The target is a universal stress protein from Pseudohalioglobus lutimaris.

Target sequence: MISVNILAAIDFSDATNRLVPAITQFSKAHDAKVWLIHVAEEEPPGGFEVHSTTLRDAVAETYRDEHKRLQELAKELRDQKIDATALLIRGPAAETILQEAERLDTGAIIIGSHGHGALHDVLMGSTGSSVLRQSHCPVVVVPIRG

Starting binder sequence: MSLLFFIILVFPPPENMEERYEQYQKIFKTTIALLEKLVKKNPGNEEYKKYLEETKKQLEEFKRLYEEYLERKR

In silico complex, binder last:
């Protein structure tokens, strides 16, 4: 009856291999629509870009590669019959994640962390810590070991 | 399939909490049901038992925060 929207944050670290199975399981249990979000690092100021065509081309190629990789992950989920959509956005990571969670009327944000078994022992990067402190919806933390 | 650990954290309610309450409550209840299945299938796994207990506590805290939100809106 009530549809559930899930926003899952992907950073393309080695931890992504552990996060995708968790997203899959959680999404199927909730019969949810999944938004896979990656927030890309902001580019240097525009004046610098004008003077460095090689740097600008490298940044653009990285952005296209991340977008393609994120779309491939979304396709993997869709192949498993999960309603999944890729979102690649430039900006400050935590603020963007929180903004999109509000825009999408999100029921849960999924993030990865180095887990030690208890909530108080979860080790977070600056993005994850900011999301946990500021989120107005539930945040699902997936402990990633190794 | 013992890959999944769910930790759900509850923050102060948003301005439109009444509209979101059912969705959030569903998230908690469904996650608890999943953890109960994991605990049943893995009776020796103390981490799953801890996650289940913590998630139940967070649901009760969520309900309490919602009741406070409703009182303030009166």
């Amino acid at each position: 009856m009530i549809s559930v929207n899930i926003l899952a944050a992907i950073d393309f670290s080695d931890a992504t291999n552990r996060l995708v199975p968790a997203i899959t399981q959680f999404s199927k249990a909730h019969d949810a629509k999944v938004w896979l979000i990656h927030v890309a690092e902001e580019e240097p100021p525009g004046g610098f870009e004008v003077h460095s065509t090689t740097l600008r081309d490298a940044v653009a190629e990285t952005y296209r590669d991340e977008h393609k990789r994120l779309q491939e992950l979304a396709k993997e989920l869709r192949d498993q019959k999960i309603d999944a959509t890729a979102l690649l956005i430039r900006g400050p990571a935590a603020e963007t994640i929180l903004q999109e969670a509000e825009r999408l009327d999100t029921g849960a944000i999924i993030i990865g962390s180095h887990g030690h078994g208890a909530l108080h022992d979860v080790l977070m990067g600056s993005t994850g810590s900011s999301v946990l402190r500021q989120s107005h919806c539930p945040v699902v933390v997936v402990p990633i070991r190794g | 399939m013992s890959l999944l650990f769910f930790i759900i954290l509850v923050f102060p309610p948003p301005e439109n909490m009444e509209e979101r309450y059912e969705q959030y409550q569903k998230i908690f209840k469904t996650t608890i049901a999943l953890l109960e299945k994991l605990v049943k299938k893995n009776p020796g796994n103390e981490e799953y038992k801890k996650y289940l207990e913590e998630t139940k506590k967070q649901l009760e805290e969520f309900k309490r925060l919602y009741e406070e939100y409703l009182e303030r809106k009166r």

Every structure and every change in binding below is a computed prediction, not a measurement.

Problem: Say what mutating the binder's L to I at position 4, F to Y at 6 and F to Y at 11 does to the interaction.

Solution: The predicted interaction loosens, so the starting design remains the current lead. Originally, loop residue L4 rests on target A22 and Q25, while F6 in the strand and F11 in the following loop only graze the target. The variant has no reliable placement, leaving the cause unclear.

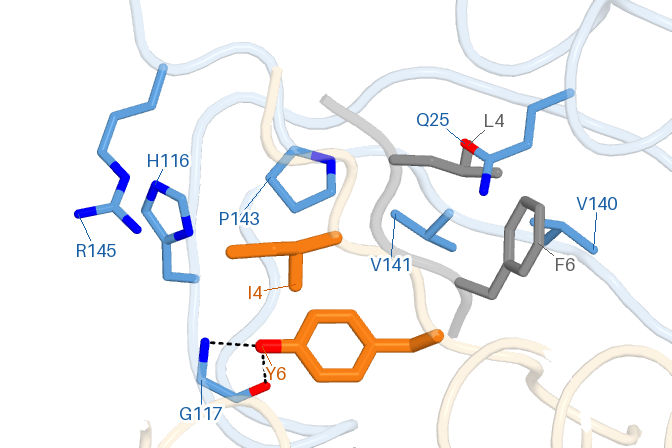
Binder positions 6 (F to Y) and 4 (L to I), with old side chains gray, new ones orange and target residues, including Q25 and V141, blue. Each close-up shows one of several predicted models, with close polar atoms joined by dashes; the text counts only contacts that most of the models share.

Problem: Would F to Y at position 5 and I to V at 27 tighten or loosen the grip?

Solution: Tighten it, by prediction, and both mutations carry forward. Loop residue 5 still only brushes target V141 to P143. In the first helix, V27 keeps target V4 and A108, trading side-chain packing on F26, H30 and P138 for G107. Binder L34 newly reaches target Q25, so the smaller valine may let the helix settle differently.

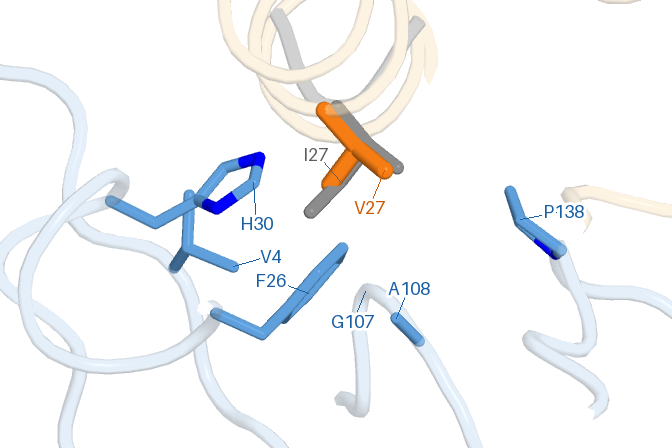
I to V at position 27, with target V4, F26 and A108.

Problem: Are Y to V at position 5 and Y to K at 51 bad news for binding?

Solution: Yes, predicted binding falls sharply, and the current lead stays. Y5 lies by target V142, and Y51, in the second helix, rests on target L119. Losing these rings may remove useful nonpolar surface, but no dependable pose emerges to show it.

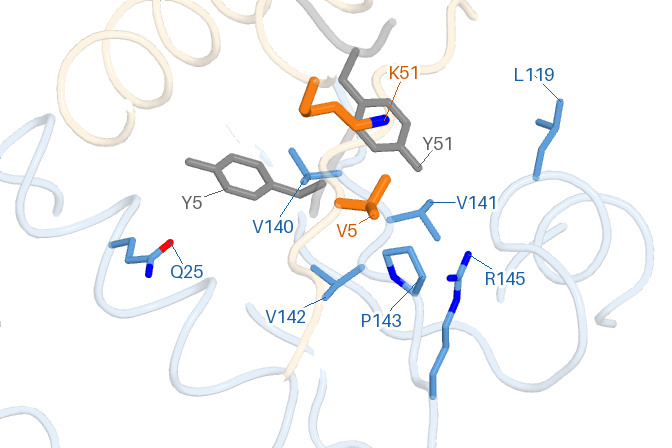
Y to V at position 5 and Y to K at 51, with target L119 and V142.

Problem: What would you expect from R to K at position 20 and Q to N at 23?

Solution: Expect much weaker binding, so neither is kept. In the current lead's first helix, R20 forms salt bridges with target E102 and D105, and Q23 hydrogen-bonds to the target backbone at N5, D105 and G107. The shorter replacements may fall short of these partners, though the variant cannot be placed reliably.

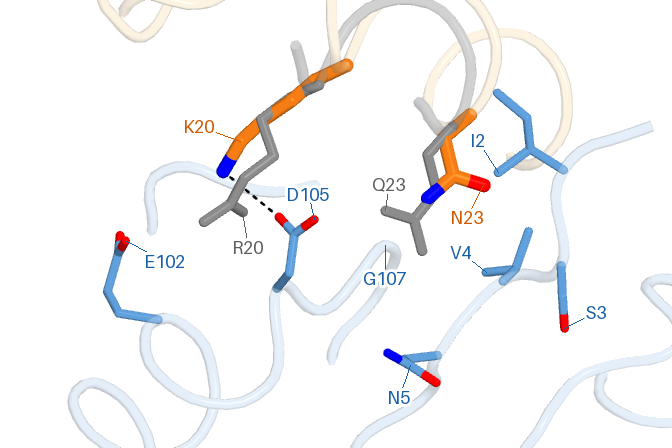
Q to N at position 23 and R to K at 20, with target N5, E102 and D105.

Problem: A colleague thinks F to L at position 6 with K to R at 26 binds more poorly than the current lead. Do you agree?

Solution: Yes, far more poorly by prediction, and both are dropped. F6 skims target V140 and V141, while helical K26 lies against target I2 and V4 and hydrogen-bonds to the I2 backbone. With the variant's pose uncertain, contacts cannot explain the loss.

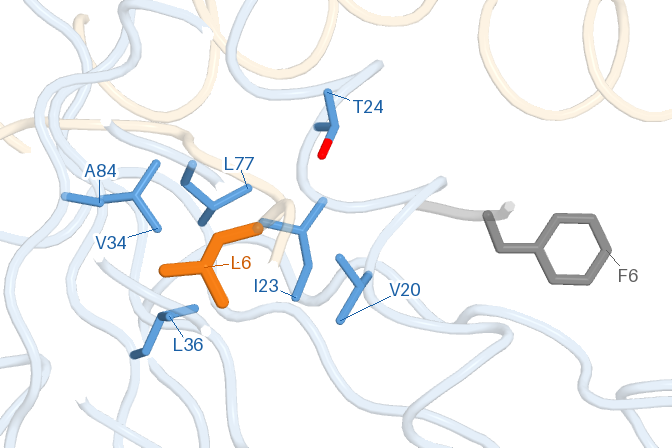
F to L at position 6, with the variant overlaid on the earlier pose and target I23, T24 and V34 shown.

Problem: Say what V to P at position 10, F to K at 11 and E to F at 54 do to the interaction.

Solution: The modelled interaction tightens, and this becomes the current lead. Where F11 only grazed target S135, K11 hydrogen-bonds to the target's R133 backbone and lies along R133, Q134 and H136, plausibly suiting that polar patch. Position 54 in the second helix gains a nonpolar contact with target L119. Position 10 still makes no lasting contact.

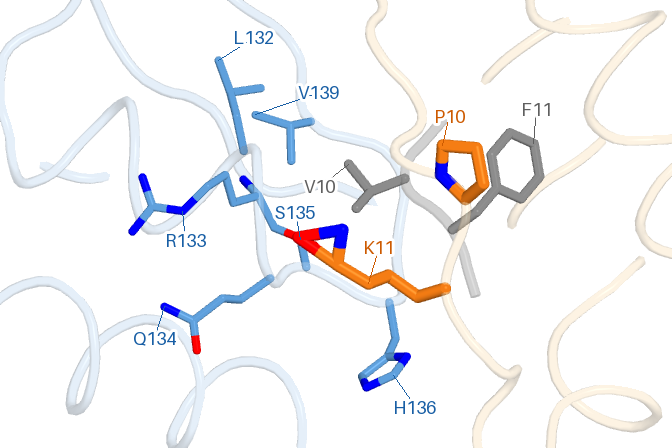
F to K at position 11 and V to P at 10, with target R133 to H136.

Problem: Would V to Q at position 27, T to L at 30 and Y to W at 51 tighten or loosen the grip?

Solution: Loosen it greatly, by prediction, so the current lead stands. V27 sits among target V4, A108 and P138, T30 meets target A29 and H30, and Y51 hydrogen-bonds to the target's G117 backbone. Polar glutamine may suit the nonpolar site poorly, but no trustworthy pose confirms this.

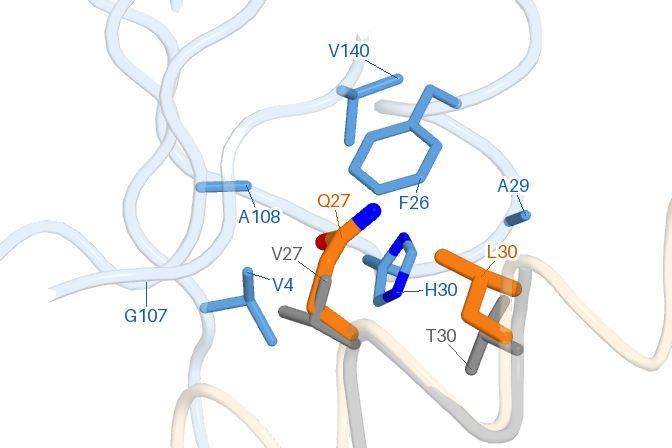
V to Q at position 27 and T to L at 30, overlaid on the earlier pose, with target V4, F26 and H30.

Problem: Are L to Q at position 9, K to M at 11 and E to L at 22 bad news for binding?

Solution: Yes, computed binding drops steeply, and none is kept. Loop residue L9 rests on target L132 and R133, whereas Q9 holds nothing steadily. M11 loses lysine's hydrogen bond but gains a backbone pairing with target S135, and helical position 22 stays on target I2. Lost nonpolar packing at 9 is one plausible cause.

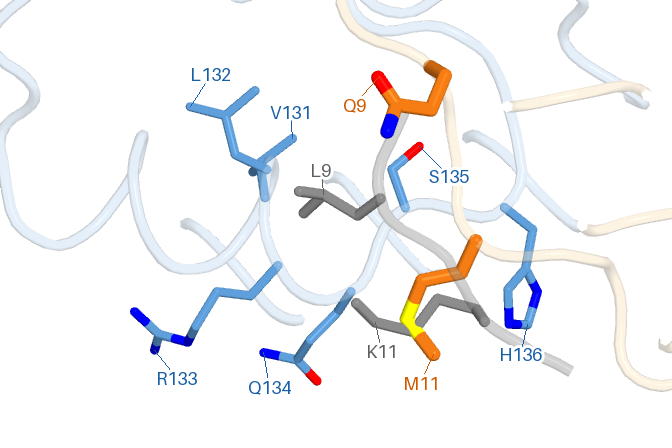
K to M at position 11 and L to Q at 9, with target L132, R133 and S135.

Problem: What would you expect from F to N at position 6, P to L at 12 and Y to I at 51?

Solution: Expect weaker binding, leaving the current lead in place. Position 6 moves from target V140 to L119 and takes over binder Y5's backbone pairing with target V141. Loop residue 12 loses its hydrogen bond to target H136, and I51 lacks tyrosine's hydroxyl for target G117. Those lost bonds may outweigh the gains.

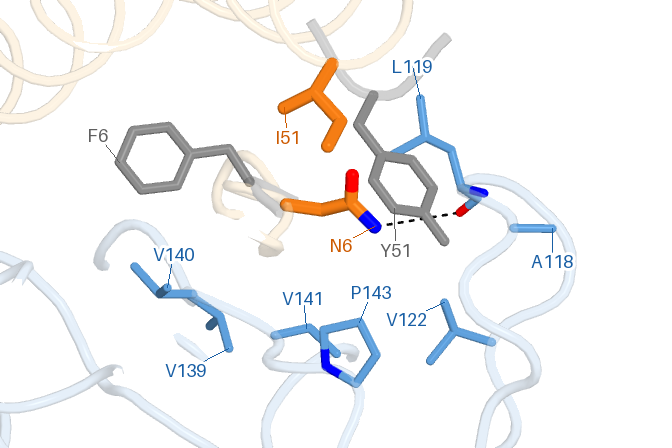
F to N at position 6 and Y to I at 51, with target L119 and V141.

Problem: A colleague thinks L to P at position 3 with F to Y at 6 binds more poorly than the current lead. Do you agree?

Solution: No, predicted binding is stronger, and both carry forward. Loop residue 3 moves from target P143 to the helical P21, A22 and Q25. Y6 leaves target V140 for L119, V141 and P143, hydrogen-bonding to the L119 backbone and pairing with V141. Since Y6 also appeared in the first, weaker variant, its value may depend on its neighbours.

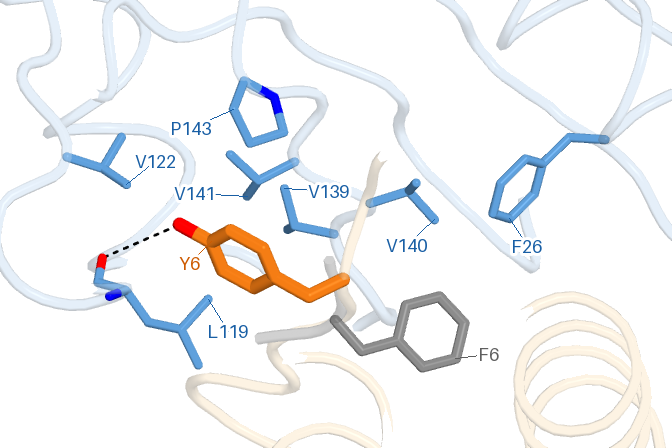
F to Y at position 6, with target L119, V141 and P143.

Problem: Say what Y to H at position 5, Q to S at 23 and K to F at 50 do to the interaction.

Solution: The predicted interaction loosens greatly, and all are discarded. H5 keeps target V140 and V142 but loses Q25 and F26. S23 loses glutamine's hydrogen bonds to the target backbone, probably through shorter reach. Position 50, in the second helix, only skims target L119 either way.

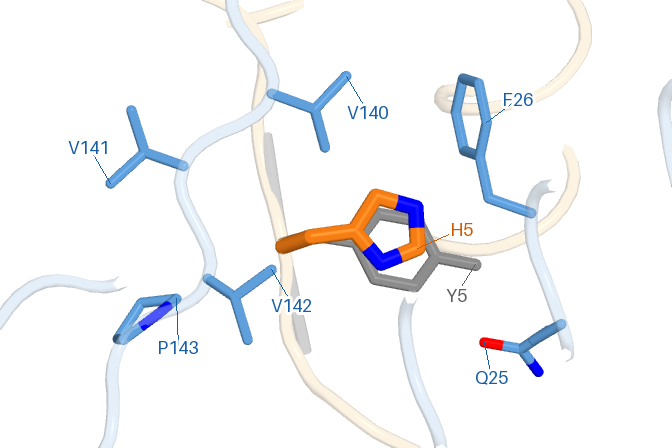
Y to H at position 5, with target Q25, F26 and V142.

Problem: Would Y to L at position 6 and E to D at 47 tighten or loosen the grip?

Solution: Loosen it, by prediction, so the current lead stays. L6 keeps the backbone pairing with target V141 but loses the hydrogen bond to L119 and packing on V141 and P143. In the second helix, the shorter D47 loses the salt bridge to target R145. Either change could contribute.

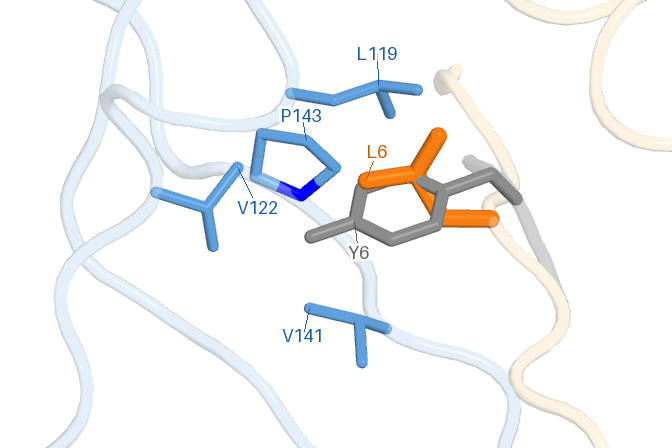
Y to L at position 6, with target L119, V141 and P143.

Problem: Are Y to L at position 6 and T to S at 30 bad news for binding?

Solution: Yes, modelled binding is far weaker, and neither is kept. L6 now retains only the backbone pairing with target V141. S30, lacking threonine's methyl, keeps target H30 but loses A29. Leucine at 6 again accompanies a loss, suggesting that the ring matters.

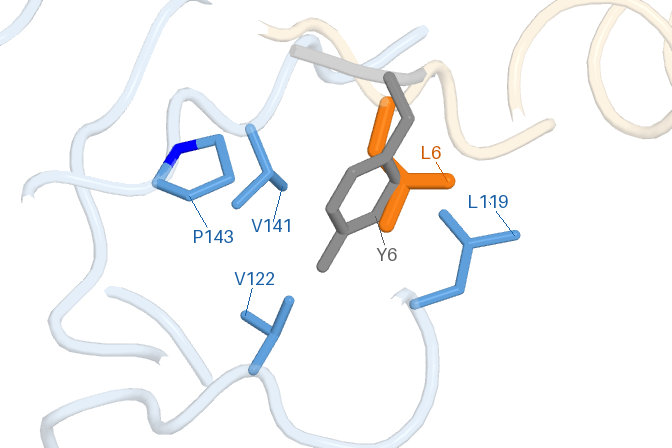
Y to L at position 6, with target L119, V122 and P143.

Problem: What would you expect from Y to V at position 6, L to M at 9 and Y to R at 51?

Solution: Expect weaker binding, so the current lead holds. V6 loses even the pairing with target V141, M9 only brushes target C137 where leucine covered C137 and P138, and R51 gives up target G117, L119 and P143. These largely nonpolar surfaces seem to suit the earlier side chains better.

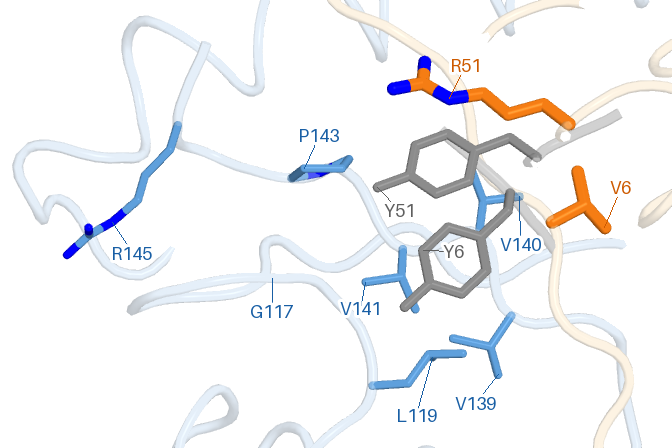
Y to V at position 6 and Y to R at 51, with target L119, V141 and P143.

Problem: A colleague thinks I to V at position 7 with P to K at 12 binds more poorly than the current lead. Do you agree?

Solution: No, predicted binding is far stronger, and both carry forward. In the strand, V7 touches target P138 and V140 more lightly than isoleucine did. Where P12 grazed target H136, K12 lies against Q134 and pairs its backbone with S135. Unlike proline, lysine has a backbone NH, which may help extend the pairing. Binder I8 and P10 also gain packing, while L9 loses some.

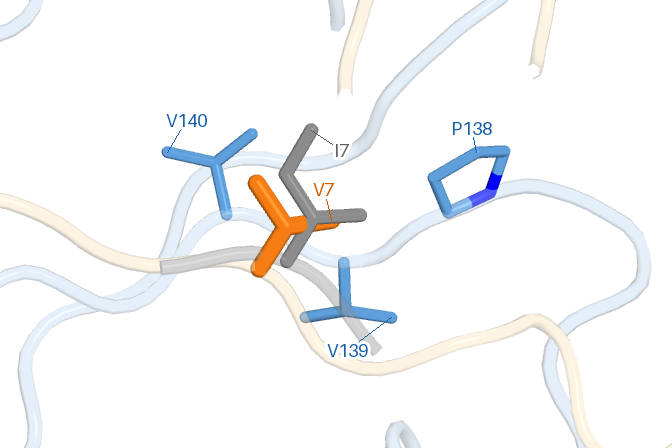
I to V at position 7, with target P138 to V140.

Problem: Say what P to I at position 13 and R to K at 20 do to the interaction.

Solution: Nothing notable is predicted, and the current lead stays. Loop residue 13 loses only a glancing touch on target H136, and K20 preserves the salt bridge to target D105. Either positive side chain appears adequate here.

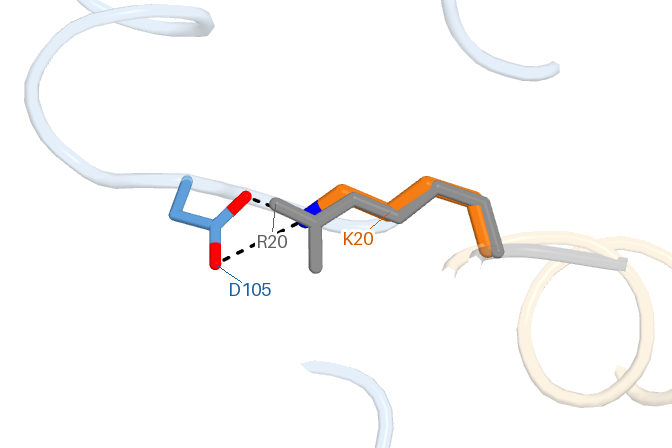
R to K at position 20, with target D105.

Problem: Would Y to H at position 6 and E to K at 47 tighten or loosen the grip?

Solution: Loosen it greatly, by prediction, so both are dropped. The smaller H6 keeps its backbone pairing with target V141 and its contact with P143, but no longer packs against V141. K47 loses glutamate's light touch on target R145, possibly through charge repulsion.

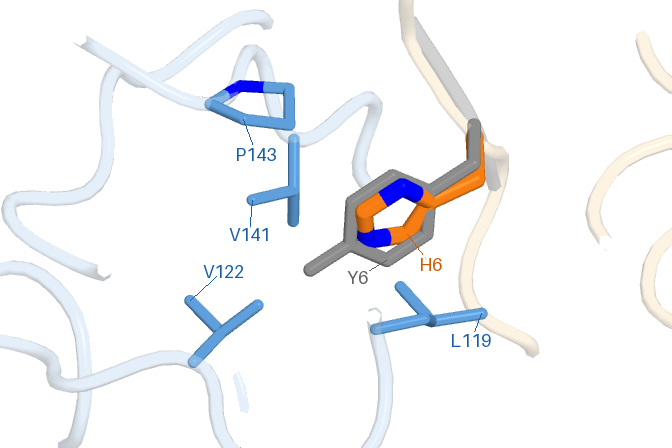
Y to H at position 6, with target V141 and P143.

The best design overall is the variant that adds V7 and K12, also carrying P3, Y5, Y6, P10, K11, V27 and F54. It is predicted to bind far better than the start.

Final binder sequence: MSPLYYVILPKKPPENMEERYEQYQKVFKTTIALLEKLVKKNPGNEEYKKYLEFTKKQLEEFKRLYEEYLERKR

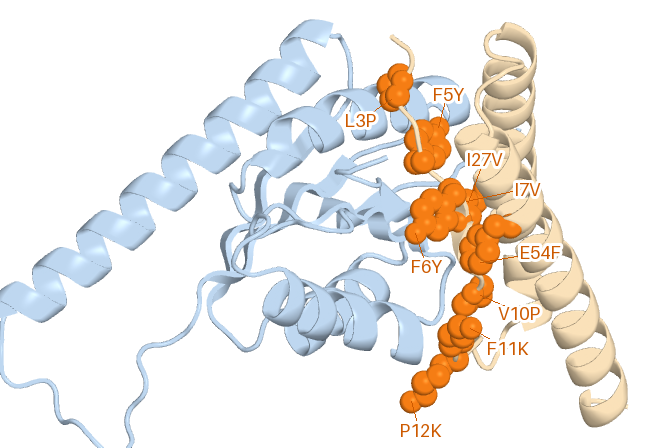
The final complex, with the target pale blue, the binder pale orange and side chains that differ from the start as orange spheres.

The predictions favor a binder that pairs its backbone with target V141, V139 and S135, through binder positions 6, 8, 11 and 12. They favor tyrosines at 5 and 6, covering target F26 and V140 to P143, prolines at 3 and 10 against the target's P21 helix and H136 loop, and lysines at 11 and 12 along target R133 and Q134. In the binder's helices, they favor a positive charge at 20 for target D105, glutamine's reach at 23, a small nonpolar residue at 27 by target V4 and F26, and tyrosine at 51 against target P143.

Changes to avoid include smaller side chains at 5, 6 or 23, glutamine at 9 or 27, and positive charges at 47 or 51. Because mutations always came in groups, each of these preferences remains an inference.